Nanobody substitutions at the surface of an MbcA/ParS/Xre family antitoxin

The target was an MbcA/ParS/Xre antitoxin family protein from an unclassified Thioalkalivibrio, and the sequence used may represent just one domain of it.

Target sequence: MVMQAFDHWGLETDEALAMLGHAPGDLDALSHYCGGEPLPDERDALDRAGHILGIHKDLRLLFPDERDKAYRWMKTHNRAFDGCTPVAVVSREGLQGLLRIRGYLGRAVA

The binder was a nanobody (VHH), numbered here sequentially along its chain, as is the target, and not by an antibody scheme.

Starting nanobody: QVQLVESGGGLVQVGGSLRLSCVVSGSDIEGYDMGWYRQAPGKRREMVADIDGDDVTYYAGSVKGRFTISRDNAKKTSYLQMNNVKPEDTGVYYCRLLYDRVYWGQGTQVTVSS

Co-folded model of the target and the binder:
């Protein structure tokens, strides 16, 4: 499910890895997620997956008539994030960036 | 406090044109997501047009080619140009701003008469 969300958002491999808290080029980690295998015994990756799926759900609620916009949002510049894309916020700020994106969308859909 | 005020609604003949305006106070609009939605009697509020932080525009299929969303950042105003209007375009039109949360205006009535 997480990898399907990344596909809809058009993420590059390194962007997908950053969303899950992995270094660029960590192909072993990516292989686990793509294969549908159980996540490693890493609490951080499971927590991130939950937030990522929550982001995906909130985007569909926020833009119910605009599938293309919902899918592009993670790579659309937004002045709420100082003109950065949400993907760039997560790449720069790690888990705190992911939580910032999740909180923003949660307020928007409330 | 952020406020959105729509204007420019009214009666328009089928095939005619109308321009709606949405003036925003309490925030800038440049680089934020804005949109126009409408609600016809007995229906849910539906998206008509959106503009994102990259100024990419999106339109409902029913209005594509007829309506144009734009904005004037200096005037903090979003516009919806409605051309070749149809009876199906009748409804209350709402401006939306996604700033720190979603803000809606009070709406402006558009009535298309034959």
């Amino acid at each position: 499910m997480v990898m399907q969300a990344f596909d809809h958002w058009g993420l590059e491999t390194d962007e997908a890895l950053a969303m899950l808290g992995h270094a660029p080029g960590d192909l072993d980690a990516l292989s686990h997620y793509c294969g549908g295998e159980p996540l490693p015994d890493e609490r951080d990756a499971l927590d991130r997956a939950g937030h990522i799926l929550g982001i995906h759900k909130d985007l569909r609620l926020l833009f119910p008539d605009e599938r293309d916009k919902a899918y592009r949002w993670m790579k659309t510049h937004n002045r709420a994030f100082d003109g950065c894309t949400p993907v760039a916020v997560v790449s720069r700020e790690g888990l705190q960036g992911l939580l910032r994106i999740r909180g923003y969308l949660g307020r928007a859909v409330a | 406090q952020v406020q959105l005020v729509e204007s420019g609604g009214g009666l328009v003949q089928v095939g005619g044109s109308l321009r709606l305006s949405c003036v925003v106070s309490g925030s800038d609009i440049e680089g934020y997501d804005m949109g126009w939605y409408r609600q016809a009697p007995g229906k849910r509020r539906e998206m008509v047009a959106d503009i994102d932080g990259d100024d990419v525009t999106y339109y409902a299929g029913s209005v594509k080619g007829r309506f144009t969303i734009s904005r004037d950042n200096a005037k903090k105003t979003s516009y919806l140009q409605m051309n070749n209007v149809k009876p199906e375009d009748t409804g209350v039109y709402y401006c939306r701003l996604l700033y720190d949360r979603v803000y809606w205006g009070q709406g402006t009535q558009v009535t298309v008469s034959s």

The site ran from Leu62 to Ala80 of the target, through helix and loop, and extended to a helical stretch bearing Tyr104, Arg107 and Ala108. It mixed acidic, basic and nonpolar side chains. At the outset the nanobody's CDR1 lay against target Arg79 and Ala80, CDR2 reached from Glu66 to His77, and CDR3 met Tyr104 and Ala108, while framework residues touched Asp65 and Glu66.

Every structure and binding outcome described here was predicted by computation, and none was measured. Each mutant was built on and compared with the baseline, meaning the best design up to that point.

1. The first mutant was D54R+R96K. Asp54, in CDR2, had packed against target His77 and hydrogen-bonded to both its side chain and its backbone, while Arg96, in CDR3, had sat near the like charge of target Lys69. Computed binding went down sharply, and the baseline was kept. The mutant could not be placed reliably on the target. A long, positive arginine would be a poor substitute for a short hydrogen-bond acceptor, which may explain the loss, but the two substitutions were not tested apart.

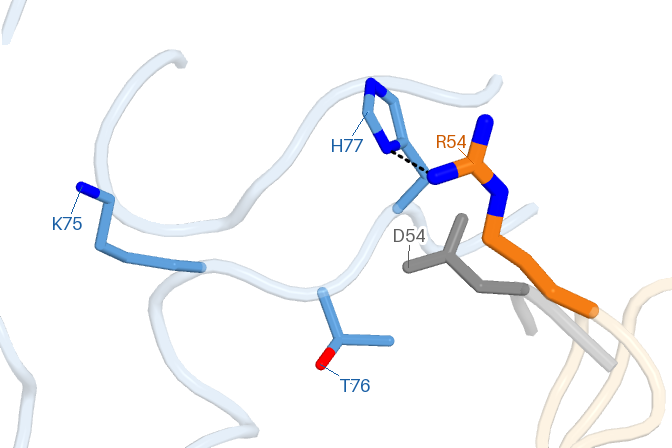
The D54R substitution near target Lys75, Thr76 and His77, with the old side chain in gray, the new one in orange and target residues in blue. Dashes in these pictures mark polar contacts in a single prediction; the text follows the consensus of the predictions, so the two can differ.

2. G31Y put an aromatic ring on a CDR1 glycine that had shared a backbone-to-backbone hydrogen bond with target Arg79. This mutant was predicted to bind more weakly and was dropped. Tyr31 kept the bond and added packing against Arg79, but the neighboring Glu30 lost its own backbone hydrogen bond to that arginine. Glycine probably allowed a loop shape that served both residues, and the extra packing did not make up for disturbing it.

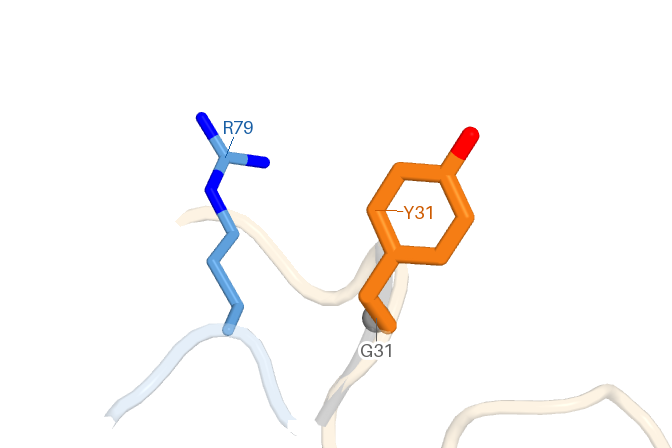
G31Y beside target Arg79.

3. In D33S+V56G, the CDR1 residue Asp33 had formed a salt bridge with target Lys69, and Val56 of CDR2 had only grazed target Arg72. Computed binding went down, so neither substitution was retained. Ser33 still hydrogen-bonded to Lys69, and Gly56 made no consistent contact. Elsewhere, the binder's Asp54 gained packing against Thr76, and its Tyr58 against Asp68. Trading a charged partner for a neutral one at Lys69 was a plausible cost, although the added flexibility of Gly56 could also have contributed.

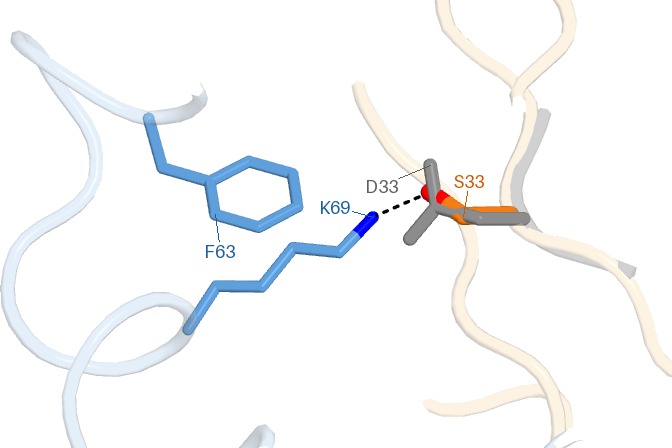
D33S with target Phe63 and Lys69.

4. D33S+L98P paired the same replacement of the Lys69 salt-bridge partner with a change at Leu98, a CDR3 residue that had packed against target Tyr104. The mutant was predicted to bind far more weakly, and the baseline stood. No dependable binding geometry emerged. Proline restricts the backbone and has no amide hydrogen, so it may have distorted CDR3. The larger loss than in the previous serine mutant fitted that idea without isolating the proline's effect.

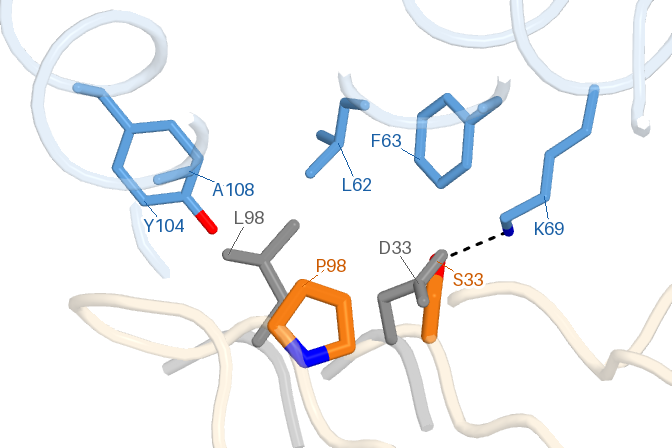
L98P and D33S among target Leu62, Phe63, Lys69, Tyr104 and Ala108.

5. Y99F removed the hydroxyl from a CDR3 tyrosine whose backbone had hydrogen-bonded to target Tyr104. Computed binding was essentially unchanged, and the baseline kept its tyrosine. Phe99 made the same bond. Because the contact belonged to the main chain, the hydroxyl apparently had little to offer the interface.

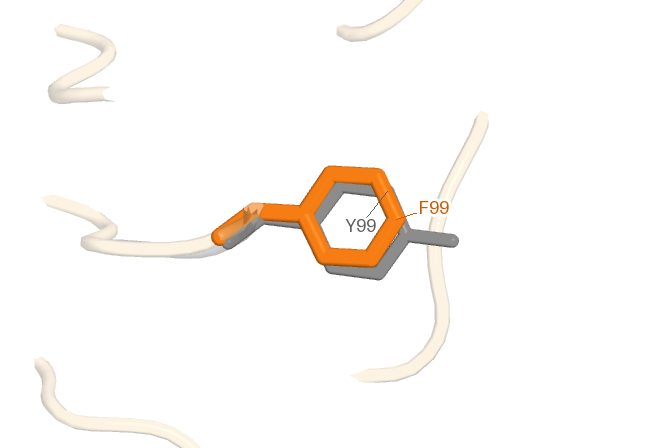
Y99F, with no target residue near enough to be drawn.

6. D50V replaced a CDR2 aspartate that had packed against target Glu66 and Lys69, forming a salt bridge with the lysine while lying close to the glutamate's like charge. Weaker binding was predicted, and the substitution was set aside. The model gave no trustworthy arrangement for the complex. Valine would have removed the repulsion from Glu66 but also the attraction to Lys69, and the result suggested that the attraction mattered more.

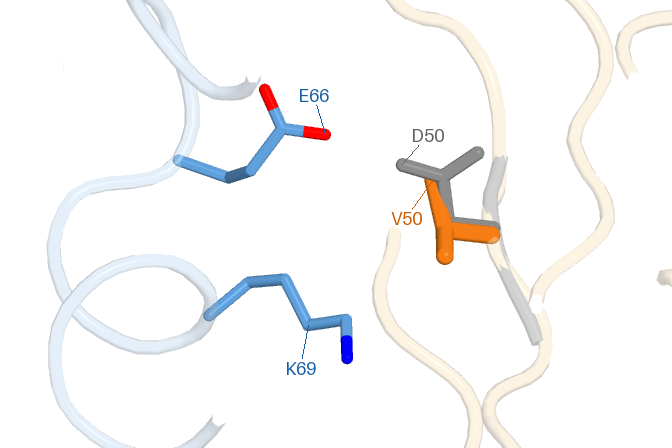
D50V next to target Glu66 and Lys69.

7. D52I changed another CDR2 aspartate, one that had packed against target Thr76. Computed binding went down steeply, leaving the baseline as it was. The mutant's position on the target was uncertain, and the loss of a simple packing contact did not explain so large an effect. Perhaps the branched isoleucine fitted badly, or the aspartate had helped to shape the CDR2 turn.

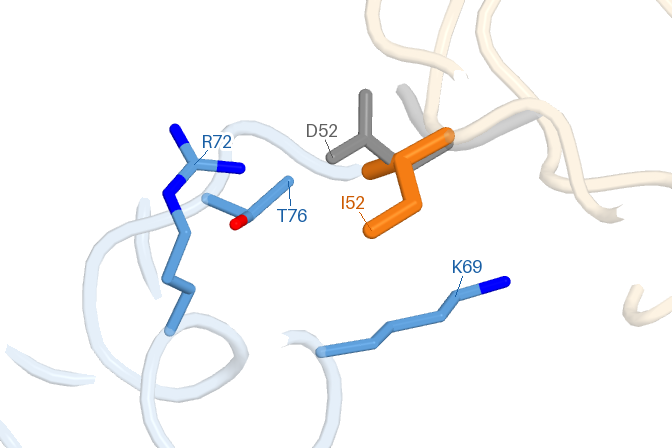
D52I laid onto the baseline's pose, with target Lys69, Arg72 and Thr76.

8. Y58R altered a CDR2 tyrosine that had packed against target Lys69 and hydrogen-bonded to Arg72. This mutant was predicted to bind more tightly and became the baseline. Arg58 kept the packing against Lys69 and formed a salt bridge with target Asp68. It also brought positive charge close to Lys69 and Arg72, but the new ion pair seemed to outweigh both that repulsion and the lost hydrogen bond. Arginine's long stem probably let it lie along the lysine while its tip reached the acid.

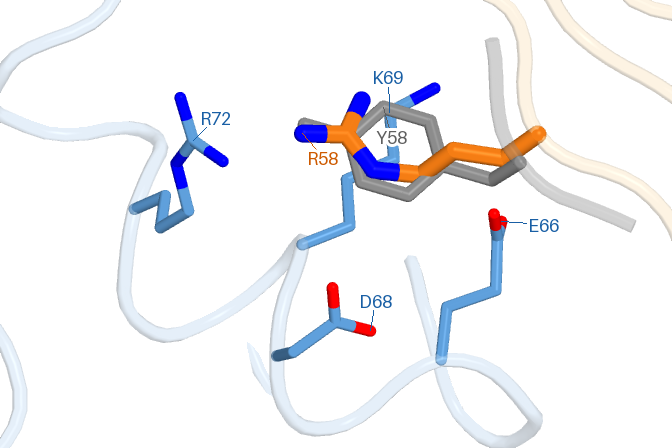
Y58R with target Glu66, Asp68, Lys69 and Arg72.

9. L98I+Y99G changed adjacent CDR3 residues that had both engaged target Tyr104, Leu98 by packing and Tyr99 through its backbone. Computed binding went up, and both substitutions were carried forward. Ile98 now packed against target Leu62 and Phe63, a nonpolar patch well suited to an aliphatic side chain. Gly99 preserved the backbone hydrogen bond to Tyr104, showing that this contact needed no ring in the model. Better hydrophobic packing, a more accommodating loop or both could have produced the gain, since neither substitution was tried alone.

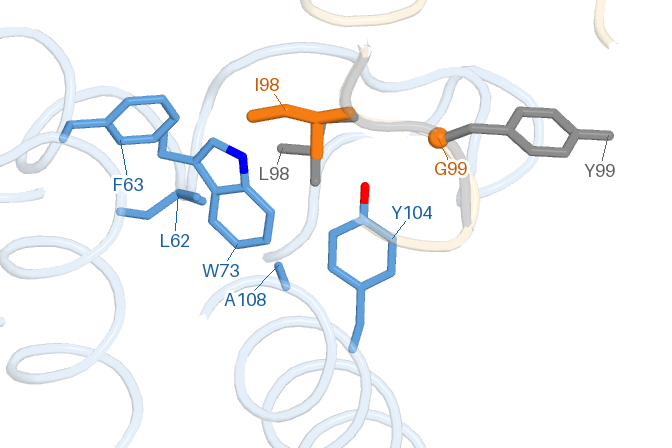
L98I and Y99G with target Leu62, Phe63, Trp73, Tyr104 and Ala108.

10. V102T exchanged a methyl group for a hydroxyl on a CDR3 valine that had packed against target Ala108. Tighter binding was predicted, and the mutant took over as the baseline. Thr102 hydrogen-bonded to the backbone of Ala108, and the binder's Asp100 gained a backbone hydrogen bond to target Arg107. Threonine has nearly the shape of valine, so it probably satisfied an available main-chain group without crowding and helped settle the loop against this helix.

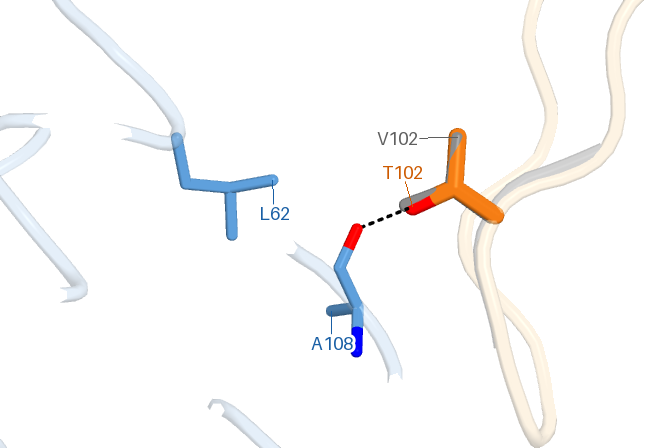
V102T near target Leu62 and Ala108.

11. D54I returned to the CDR2 aspartate that, in this baseline, had packed against target Thr76 and His77 and hydrogen-bonded to the histidine's side chain and backbone. The mutant was predicted to bind much more weakly and was discarded. It yielded no convincing model of the complex. An isoleucine side chain cannot hydrogen-bond, and this single substitution, consistent with the earlier mutant containing Arg54, pointed to a need for a compact acceptor beside His77.

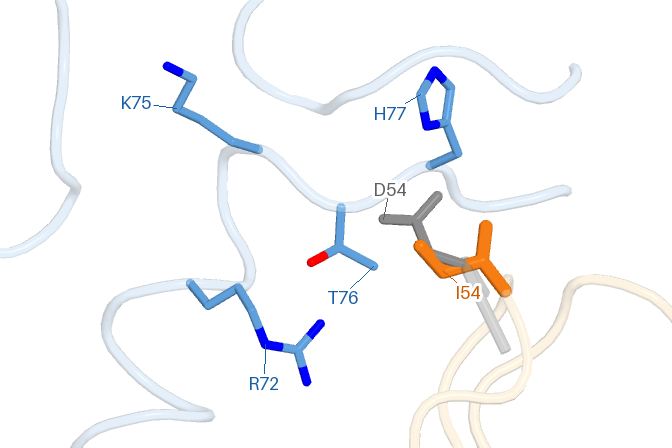
D54I with target Arg72, Lys75, Thr76 and His77.

12. D50K reversed the charge of the CDR2 residue that had formed a salt bridge with target Lys69 while sitting near Glu66. Computed binding went down by a wide margin, and Asp50 stayed. No well-defined docking was obtained. A lysine might in principle have paired with Glu66, but it would also have faced Lys69. Taken with the smaller loss for valine on an earlier baseline, this suggested that Lys69 set the charge preference here.

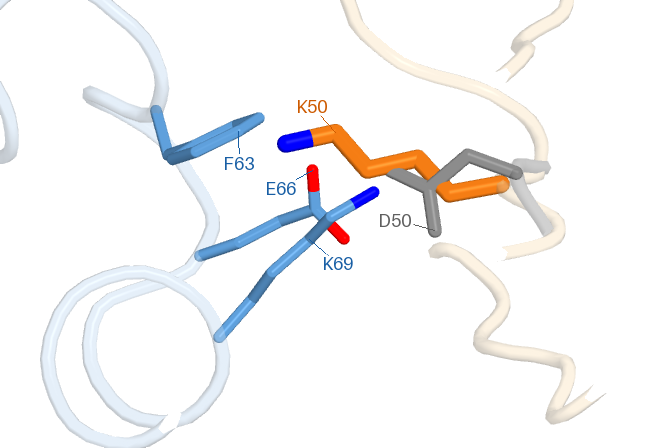
D50K superimposed on the baseline's pose, with target Phe63, Glu66 and Lys69.

13. Y32G+D100E involved two loops. Tyr32 of CDR1 had packed against target Arg79 and Ala80, and Asp100 of CDR3 had made a backbone hydrogen bond to Arg107. The pair was predicted to bind more weakly and was not adopted. Gly32 barely reached Arg79, whereas Glu100 kept the backbone bond, and the binder's Ile98 picked up packing against Tyr104. The missing aromatic ring was therefore the likelier cause, though an effect of the longer glutamate could not be excluded.

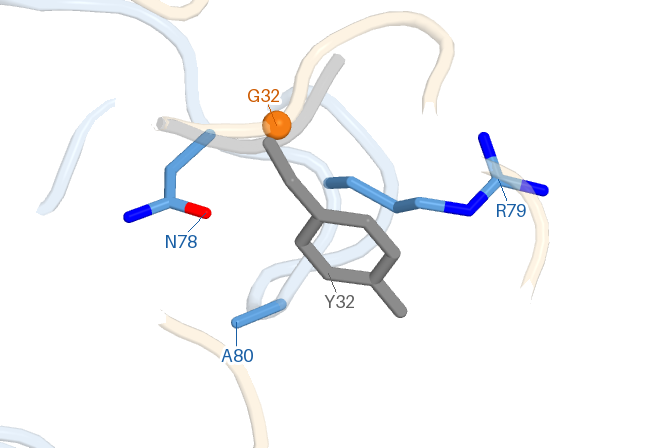
Y32G beside target Asn78, Arg79 and Ala80.

14. D33M placed a flexible, nonpolar side chain at the CDR1 position that had formed a salt bridge with target Lys69. A large drop in computed binding followed, and the baseline was unchanged. Met33 packed against Phe63 and Lys69, and the binder's Arg96 left the vicinity of Lys69 and hydrogen-bonded to the backbone of Leu62. Meanwhile Asp54 lost its packing against Thr76, and Asp100 its bond to Arg107. As with the serine mutants, the likely lesson was that a neutral contact with Lys69 could not replace a negative charge.

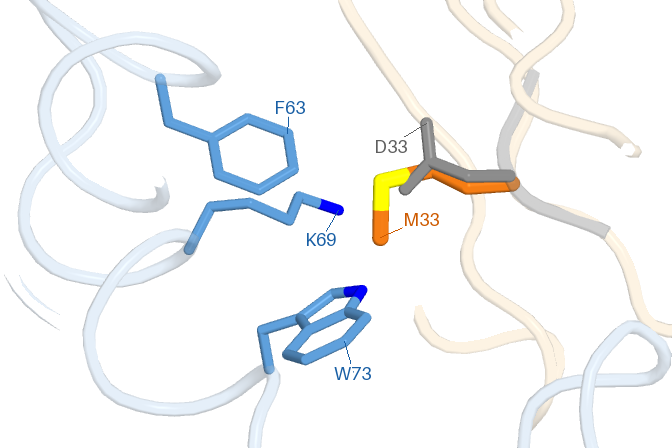
D33M with target Phe63, Lys69 and Trp73.

15. G53R introduced a large, charged side chain at a CDR2 glycine that had only brushed target Thr76 and His77. Much weaker binding was predicted, so the glycine was retained. The complex could not be modeled with confidence. Arginine may have been too bulky so near the target loop, or the turn may have needed backbone angles that glycine adopts most easily.

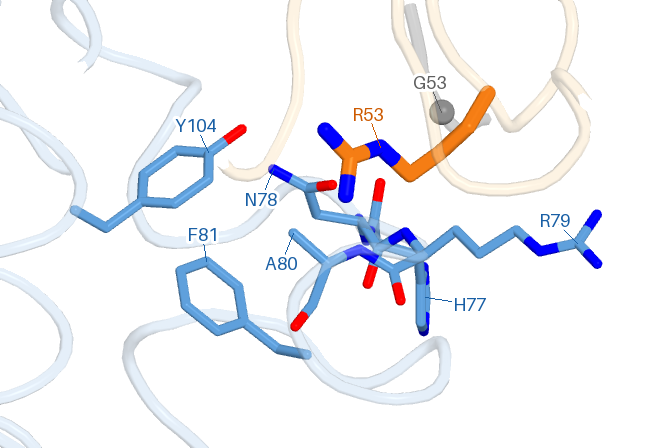
G53R laid onto the baseline's pose, with target His77, Asn78, Arg79, Ala80, Phe81 and Tyr104.

16. G53P put a rigid ring at the same glycine, with its light contact to target Thr76 and His77. Computed binding again went down heavily, and the mutant was not kept. Pro53 packed against Thr76, His77 and Asn78, but the adjacent Asp54 lost its packing against Thr76 and its hydrogen bond to the His77 backbone. Both replacements fitted the view that a small, flexible residue at position 53 let Asp54 sit properly.

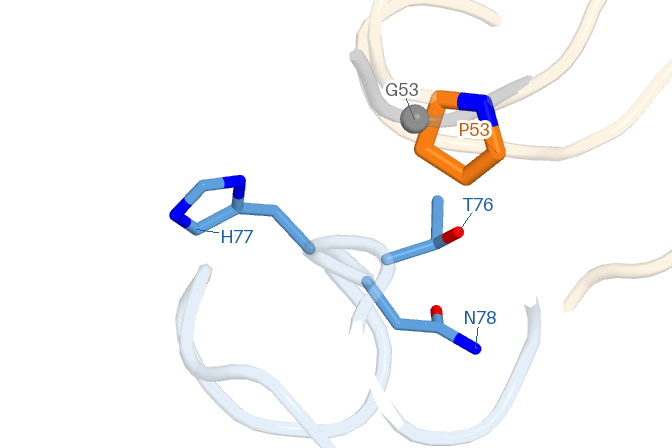
G53P against target Thr76, His77 and Asn78.

The best design overall was Y58R+L98I+Y99G+V102T, which was predicted to bind far more tightly than the starting nanobody.

Final nanobody: QVQLVESGGGLVQVGGSLRLSCVVSGSDIEGYDMGWYRQAPGKRREMVADIDGDDVTRYAGSVKGRFTISRDNAKKTSYLQMNNVKPEDTGVYYCRLIGDRTYWGQGTQVTVSS

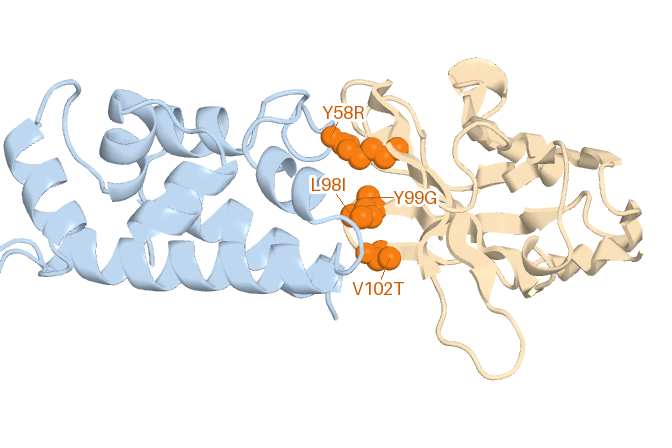
The final complex, with the target in pale blue, the binder in pale orange and the side chains that differ from the start as orange spheres.

Taken together, the predictions favored a binder that offered target Lys69 negative charge from both Asp33 and Asp50, and that met His77 with a short acceptor, Asp54, preceded by Asp52 and Gly53. In CDR1 they favored glycine at 31 and, less certainly, an aromatic ring at 32 against target Arg79 and Ala80. The computed gains came with an arginine at 58 reaching Asp68, a small hydroxyl side chain at 102 for the Ala108 backbone, and the combination of isoleucine at 98, against Leu62 and Phe63, with glycine at 99. Positions 99 and 100 engaged Tyr104 and Arg107 through the main chain. The changes to avoid, by these predictions, were neutralizing or reversing the acids facing Lys69, putting nonpolar residues at 52 or 54, adding bulk or rigidity at 31 or 53, and probably placing proline at 98. Extra packing did not pay when it came at the cost of a salt bridge or a neighbor's hydrogen bond.